Substitutions in a nanobody modelled against a fly C-type lectin domain

A cysteine lies on a strand of the target, just after a phenylalanine and an isoleucine, making a hydrophobic stretch near a leucine- and isoleucine-rich helix. The target is a C-type lectin domain-containing protein from Calyptratae, and the binder is a 120-residue nanobody (VHH). All structures and binding effects here are model predictions, not experimental findings.

Target sequence: MTLVAVDTLEKNAALIKILKTQFDDKHFNIWIGGNDLGNNGFFIWYSTGKRFEFTNWSKGNPDHYTELEHCVHYFDRTDFEWNDANCMQKMGFICEENRFLKEMRKNLAVKKNFIDQLFLL

Starting binder sequence: QVQLQESGGGLVQAGGSLRLSCAASGSILRYLYAGWYRQAPGKEREQVAGITSDGRTNYADSVKGRFTISRDNDTVYLQMNSLKPEDTAVYYCAALYSAPENPFILFLYWGQGTQVTVSS

Predicted starting complex, target first:
């Protein structure tokens, strides 16, 4: 599980609809999987390593590439627009299965099992 | 950890019906929401229908009156009636859960998809 990548308009719309329906349009600060930790001002999705193309920044964000605000969240003072904040702030978060990592773990487990069987034979 | 398993896809003639199922297994998490999404070749993935833990439903305009989402325990169903060739797509189940102790710790799961093909 990794923080969700909100990398398309359609995925963002689907997530917002899910959250609004479940929480009756109440807004909360919720971490999503974007950050610029590797290069200030250069935002990527952690799960895929892809640069932001689709964005939904709140007005004035990201307005400065500060050394302290590198993580992205749904902003509770807006209608699910994005803000950058200090990654150490405590808030809710939403995770999804990372299909790339899942596939890598499957491949490694298969190779390990094959090697183990060879040594037992 | 939750695993979602879709079933019920296949080939059907226009005007026909199919019922998709999405079974969840291994969940100790609090169920919040489930939905069906579809993606046709060369098209973007779109939401089809959704249902909350308290039974509230929503539908895409393109399927209202033809499709019905329902939930029974750990299984979510999509009844698809009056199918059209434009309904041809891979259908994905998605489900949102929370940690039992903290409703703001959220987990989104996706199924692997099931093919629906509607012939004219």
């Amino acid at each position: 599980m990794t923080l969700v990548a909100v990398d398309t308009l359609e995925k963002n719309a689907a997530l917002i609809k899910i959250l609004k329906t479940q929480f009756d349009d109440k807004h909360f600060n919720i971490w999503i999987g974007g950050n610029d930790l590797g290069n200030n001002g250069f935002f990527i999705w952690y799960s895929t390593g892809k640069r932001f193309e689709f964005t939904n920044w709140s007005k004035g964000n990201p307005d400065h590439y500060t050394e302290l605000e590198h993580c992205v969240h749904y902003f509770d003072r807006t209608d699910f627009e994005w803000n950058d904040a200090n990654c150490m702030q405590k808030m809710g978060f939403i995770c999804e299965e990372n299909r790339f990592l899942k596939e890598m773990r499957k491949n490694l487990a298969v190779k390990k099992n094959f090697i183990d069987q060879l040594f037992l034979l | 950890q939750v695993q979602l398993q879709e079933s019920g896809g296949g080939l059907v003639q226009a005007g026909g019906s199919l019922r998709l199922s999405c079974a969840a297994s291994g969940s100790i998490l609090r169920y919040l929401y489930a939905g069906w999404y579809r993606q046709a070749p060369g098209k973007e993935r779109e939401q089809v229908a959704g249902i909350t833990s308290d039974g509230r439903t929503n539908y895409a305009d393109s399927v209202k009156g033809r499709f019905t989402i329902s939930r029974d325990n750990d299984t979510v169903y999509l009844q698809m009636n009056s199918l059209k060739p434009e309904d041809t797509a891979v259908y994905y189940c998605a489900a949102l859960y929370s940690a039992p102790e903290n409703p703001f710790i959220l987990f989104l799961y996706w199924g692997q998809g099931t093919q629906v093909t509607v012939s004219s």

Each chain is numbered sequentially, without an antibody numbering scheme. Substitutions always refer to the binder, and each candidate is built on the best design so far. The starting binder has no reliable modelled placement on the target, so its residues have no assignable contacts.

The first candidate, Y33F+F107Y, removes a hydroxyl from CDR1 and adds one to CDR3. All told, it is predicted to bind about as well as the start. Its placement is equally uncertain, and the start is kept.

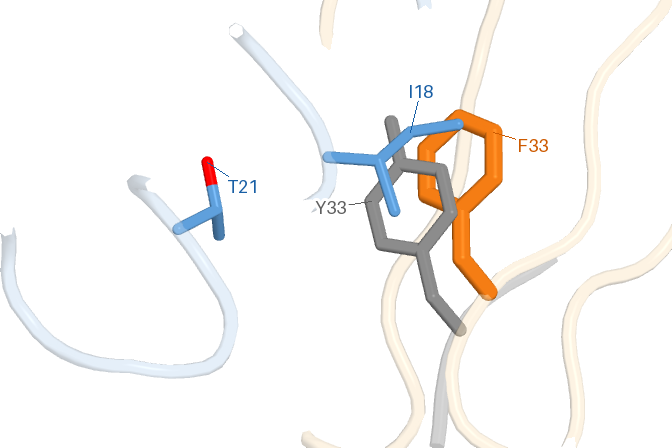
Y33F near target I18 and T21, with the old side chain gray, the new one orange and target residues blue. Dashes in these pictures mark polar contacts in a single prediction; the discussion ignores those that don't recur across predictions.

F107I+L108T puts β-branched residues at two adjacent CDR3 positions, neither with known contacts. The predicted verdict is an impaired binder. No reliable placement emerges, so contacts cannot explain the decline.

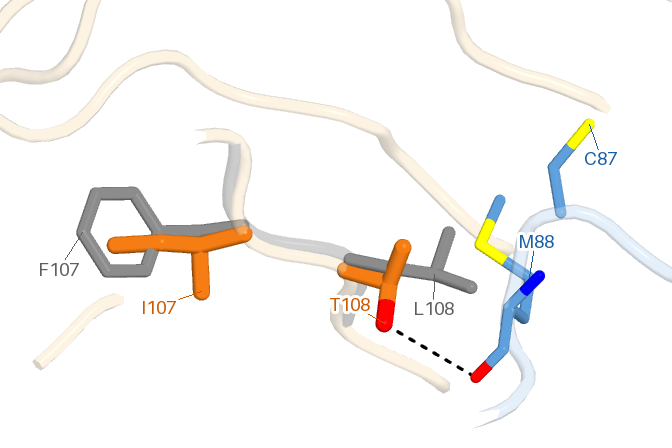
L108T and F107I near target C87 and M88, with the old binder laid onto the new pose.

Y33L+R56S replaces a CDR1 ring and a CDR2 charge, again without known contacts. It yields a binder predicted to be roughly equivalent to the start. The complex remains undefined, and neither substitution is retained.

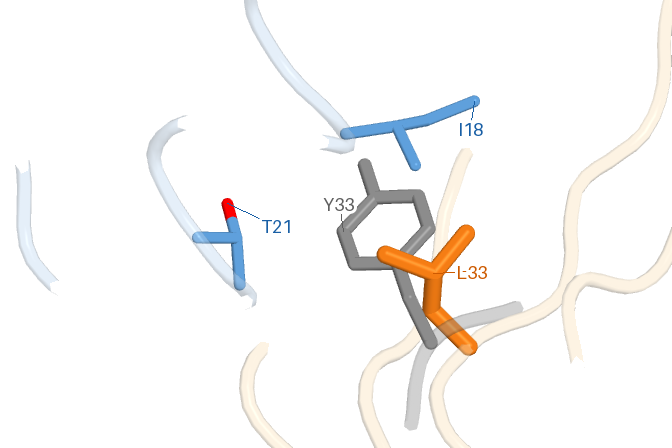
Y33L near target I18 and T21.

I28G+A99S+L106S makes one CDR1 and two CDR3 positions of the unplaced binder less hydrophobic. The combination lowers predicted affinity. Lost nonpolar surface may matter, but there is no dependable structure to test that idea against.

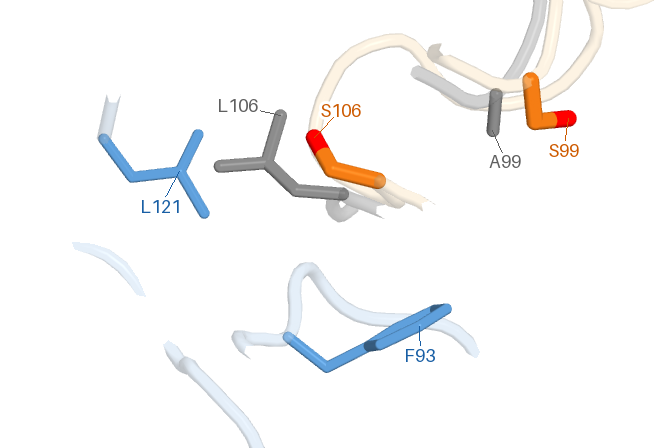
L106S and A99S near target F93 and L121, with the old binder laid onto the new pose.

Y33F+L108V trims a CDR1 tyrosine and a CDR3 leucine, whose partners are unknown. The pair seems favorable to predicted binding and becomes the best design so far. The binder now has a defined position. F33 rests on target helix residues I18 and T21, while V108 touches target L15, I94 and E96 and forms a backbone hydrogen bond with C95. Binder L106 also pairs with the backbone of target F93 and C95, so CDR3 lies alongside the strand. Valine's preference for extended backbones may help. Y33F brought no gain earlier, which points toward position 108, although it then came with F107Y.

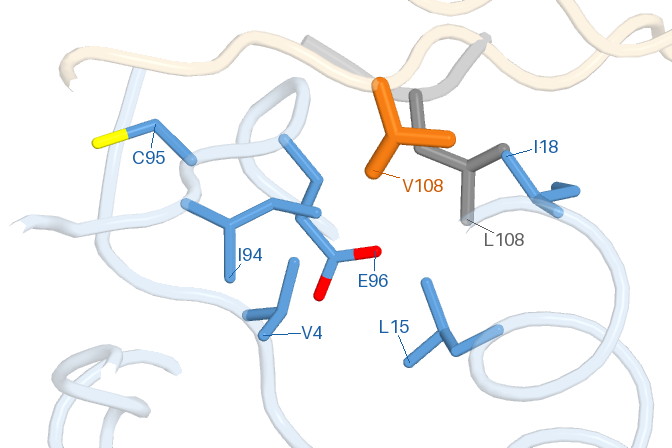
L108V among target V4, L15, I18, I94, C95 and E96.

L96K+F107S+V108L alters three CDR3 contacts: L96 with target I18 and Q22, F107 with M1 and C95, and V108 with L15, I94, E96 and the C95 backbone. The predicted result is a large loss relative to the best design so far. The placement becomes unreliable. A charge beside I18, the missing ring and the return to leucine could each contribute.

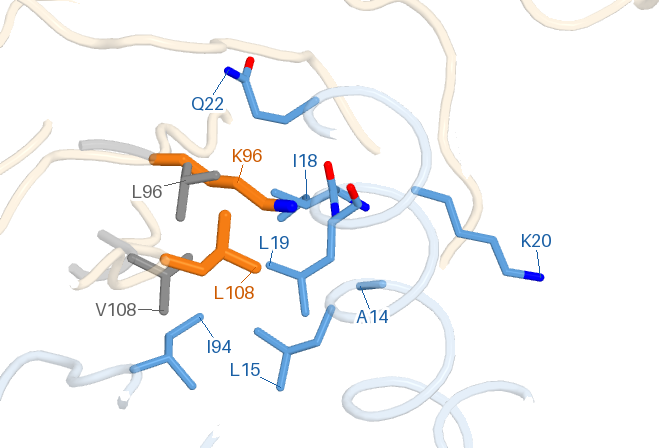
V108L and L96K near target L15, I18, Q22 and I94, with the variant laid onto the earlier design's pose.

F33Y+L106A+V108L undoes both retained substitutions, at the I18/T21 and L15/I94 contacts, and shortens L106, which lies against target F23 and I94. Overall, this variant is predicted to bind much more weakly, and it has no settled position. It amounts to the unplaced starting binder with L106A, so the reversions alone could account for the result.

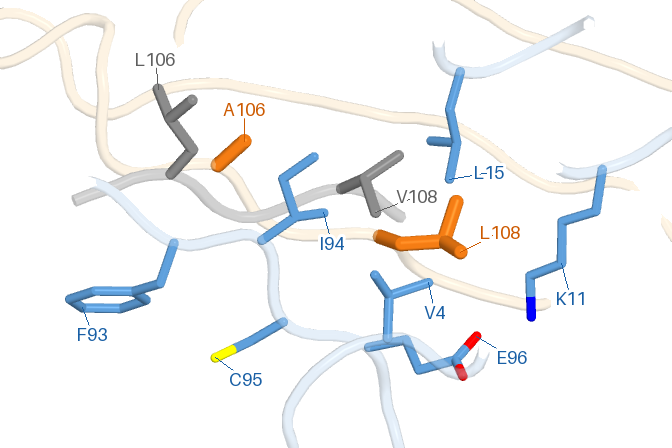
V108L and L106A near target L15, F93, I94 and C95.

Y31L+V108Y changes a CDR1 tyrosine with no persistent target contact and the valine beside target L15, I94 and E96. The predicted verdict is a greatly improved binder, and both substitutions are carried forward. Y108 keeps the C95 backbone bond and the L15 and I94 contacts, and exchanges E96 for I18. Elsewhere, binder L32 reaches target F23, T52 reaches T21, and framework Q47 trades packing on K17 for a hydrogen bond. Binder Y37 loses target I18, and L96 loses Q22. The larger ring plausibly covers the hydrophobic helix face better. L31 makes no lasting contact, but an indirect effect cannot be excluded.

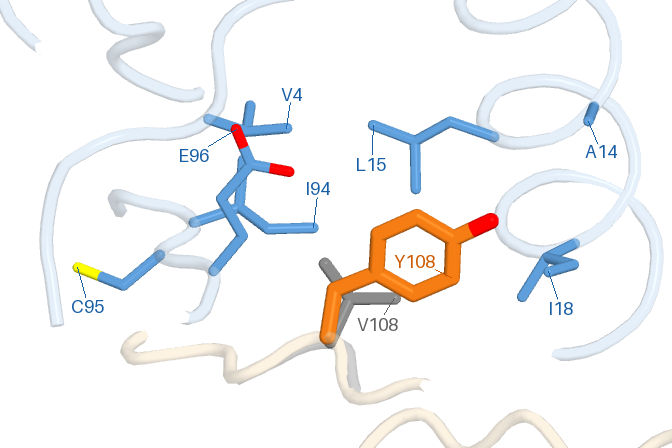
V108Y among target A14, L15, I18, I94 and C95.

L32V+T52N changes the CDR1 residue touching target Q22 and F23 and the CDR2 residue touching T21 and Q22. It yields a far looser predicted binder, with no trustworthy placement. Valine has less reach than leucine, and asparagine lacks threonine's methyl group, so either may spoil the fit at the end of the helix.

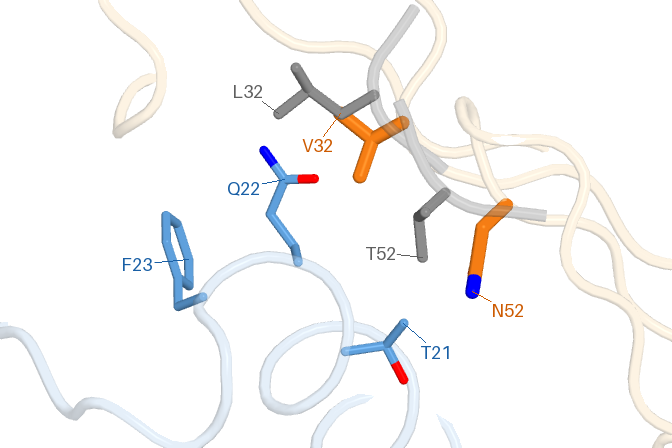
L32V and T52N near target T21, Q22 and F23.

F33K+T52S acts on the same region, where F33 covers target I18, T21 and Q22 and T52 meets the latter two. Predicted affinity falls sharply, and the binding arrangement becomes uncertain. Lysine puts a charge where a flat ring lay, and serine removes the methyl at 52. Their effects cannot be separated.

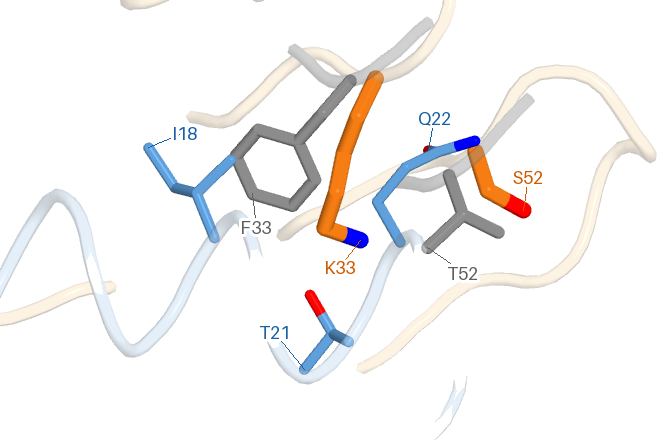
F33K and T52S near target I18, T21 and Q22.

F33I+Y108N replaces both rings that touch target I18, the first also meeting T21 and Q22 and the second L15 and I94. The pair appears strongly unfavorable to predicted binding. No dependable contacts remain. Isoleucine is hydrophobic but lacks a broad face, and a small polar asparagine probably covers this nonpolar patch poorly.

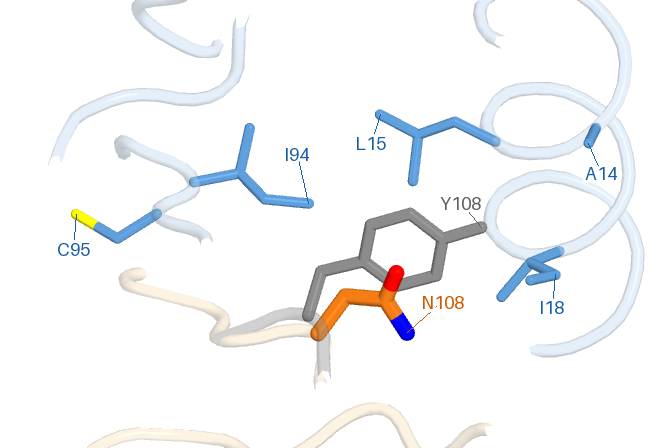
Y108N near target L15, I18 and I94, with the variant laid onto the earlier design's pose.

F33Y+F104E+L106A adds a hydroxyl to the ring over target I18, T21 and Q22 and changes two residues paired with the strand backbone. F104 lies on target F28, and L106 on F23, F28 and I94. The computed result is a large loss against the best design so far, with no reliable placement. Glutamate and alanine can still form backbone bonds, so the likelier cause is lost hydrophobic packing around the target's phenylalanines.

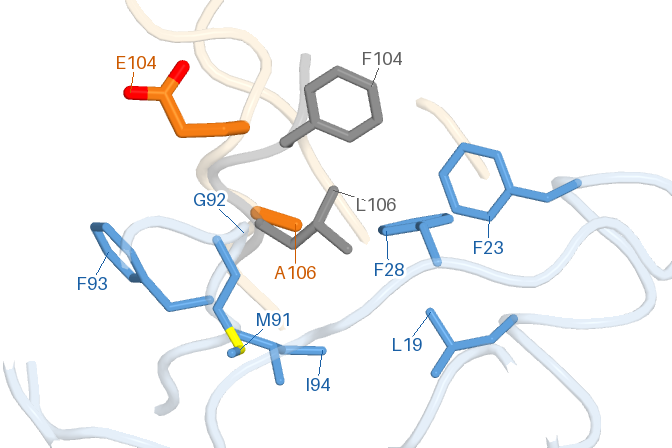
L106A and F104E near target F23, F28, F93 and I94, with the variant laid onto the earlier design's pose.

F107M+Y109M replaces two CDR3 rings that touch target M1, with F107 also against C95. All told, the variant is predicted to bind far more weakly. Its position is undefined even though methionine is nonpolar, which suggests that ring shape or rigidity matters at one or both sites.

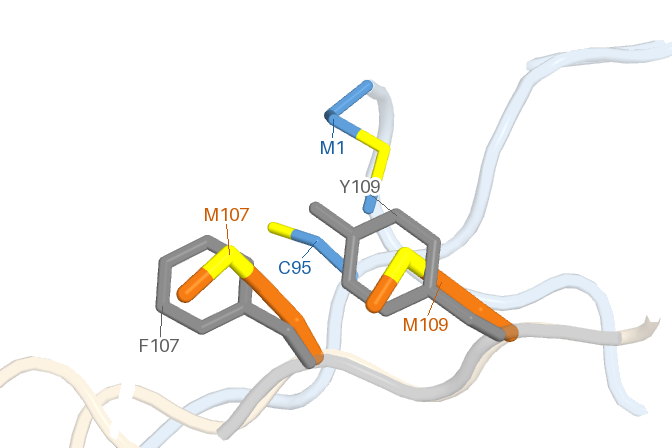
F107M and Y109M near target M1 and C95.

Y108K+Y109L changes the tyrosine on target L15, I18 and I94 and its neighbor on M1. The predicted verdict is a severely impaired binder, again without a secure placement. Lysine probably suits the hydrophobic patch poorly despite the nearby target E96 and E97, and the loss of the ring at 109 may add to the cost.

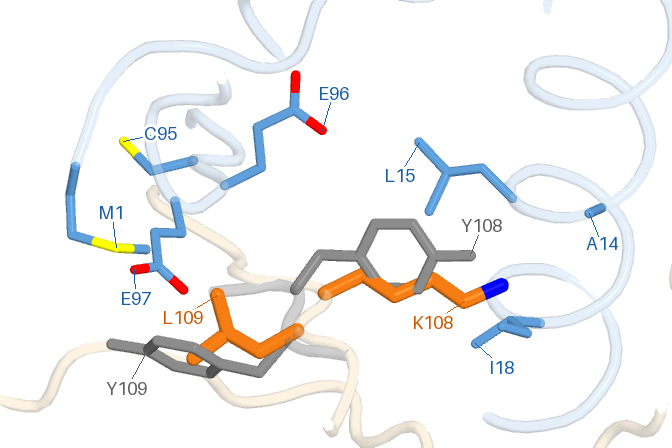
Y108K and Y109L near target M1, L15, I18, E96 and E97, with the variant laid onto the earlier design's pose.

F33Y+D54R+L106M changes the ring on target I18, T21 and Q22, a CDR2 aspartate without persistent contacts, and the leucine on F23, F28 and I94. It yields a tighter predicted binder and becomes the best design so far. Y33 keeps the same partners, so the hydroxyl seems tolerated and is unlikely to explain the earlier losses by itself. M106 retains F23, I94 and the backbone bonds to F93 and C95, gives up F28, and reaches L19 and I30. R54 makes no lasting contact, but nearby binder R56 gains a salt bridge with target D24. Binder L32 loses target F23, and Y108 loses I94. Deeper packing by the flexible methionine and a more positive CDR2 near D24 are both plausible causes, and neither is isolated.

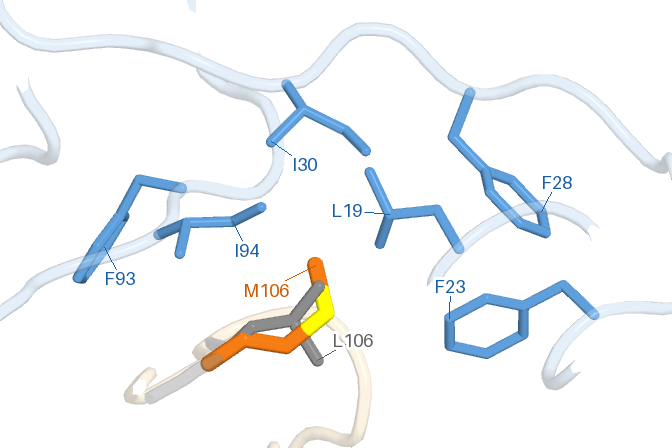
L106M among target L19, F23, F28, I30, F93 and I94.

This design is the best overall and differs from the start by Y31L+D54R+L106M+L108Y. It is predicted to bind far better than the start, with moderate confidence in the modelled interface.

Final binder sequence: QVQLQESGGGLVQAGGSLRLSCAASGSILRLLYAGWYRQAPGKEREQVAGITSRGRTNYADSVKGRFTISRDNDTVYLQMNSLKPEDTAVYYCAALYSAPENPFIMFYYWGQGTQVTVSS

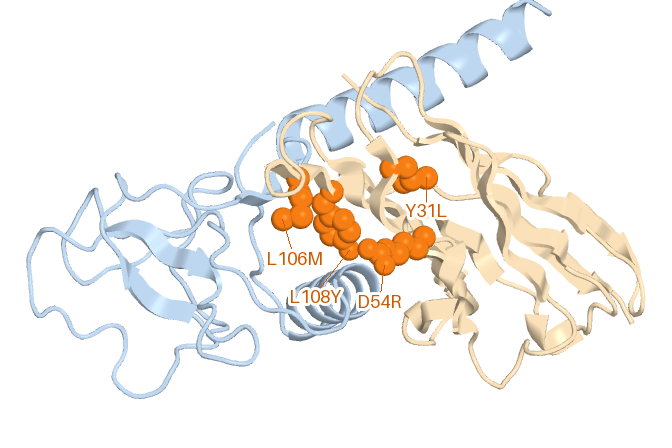
The whole final complex, with the target pale blue, the binder pale orange and side chains that differ from the start as orange spheres.

The predictions favor a binder that lays CDR3 along the target strand, with backbone hydrogen bonds from positions 104, 106 and 108 to target F93 and C95. They favor a long nonpolar side chain such as methionine at 106, reaching among target L19, F23, I30 and I94, and tyrosine at 108 against L15 and I18. Aromatic residues are best kept at 104, against target F28, and at 107 and 109, against M1, with I105 covering F93.

On the target helix, the predictions favor phenylalanine or tyrosine at binder position 33 over I18, T21 and Q22, supported by L32, T52 and L96. Polar contacts complete the edges: binder Q47 with target K17, S53 with Q22, R56 with D24 and the T21 backbone, and Q1 with R105. They disfavor charged or small polar residues at the hydrophobic contacts, shortening 106, and replacing the aromatic rings with aliphatic chains. Every candidate carries several substitutions, so these preferences are firmer for groups of positions than for any single residue.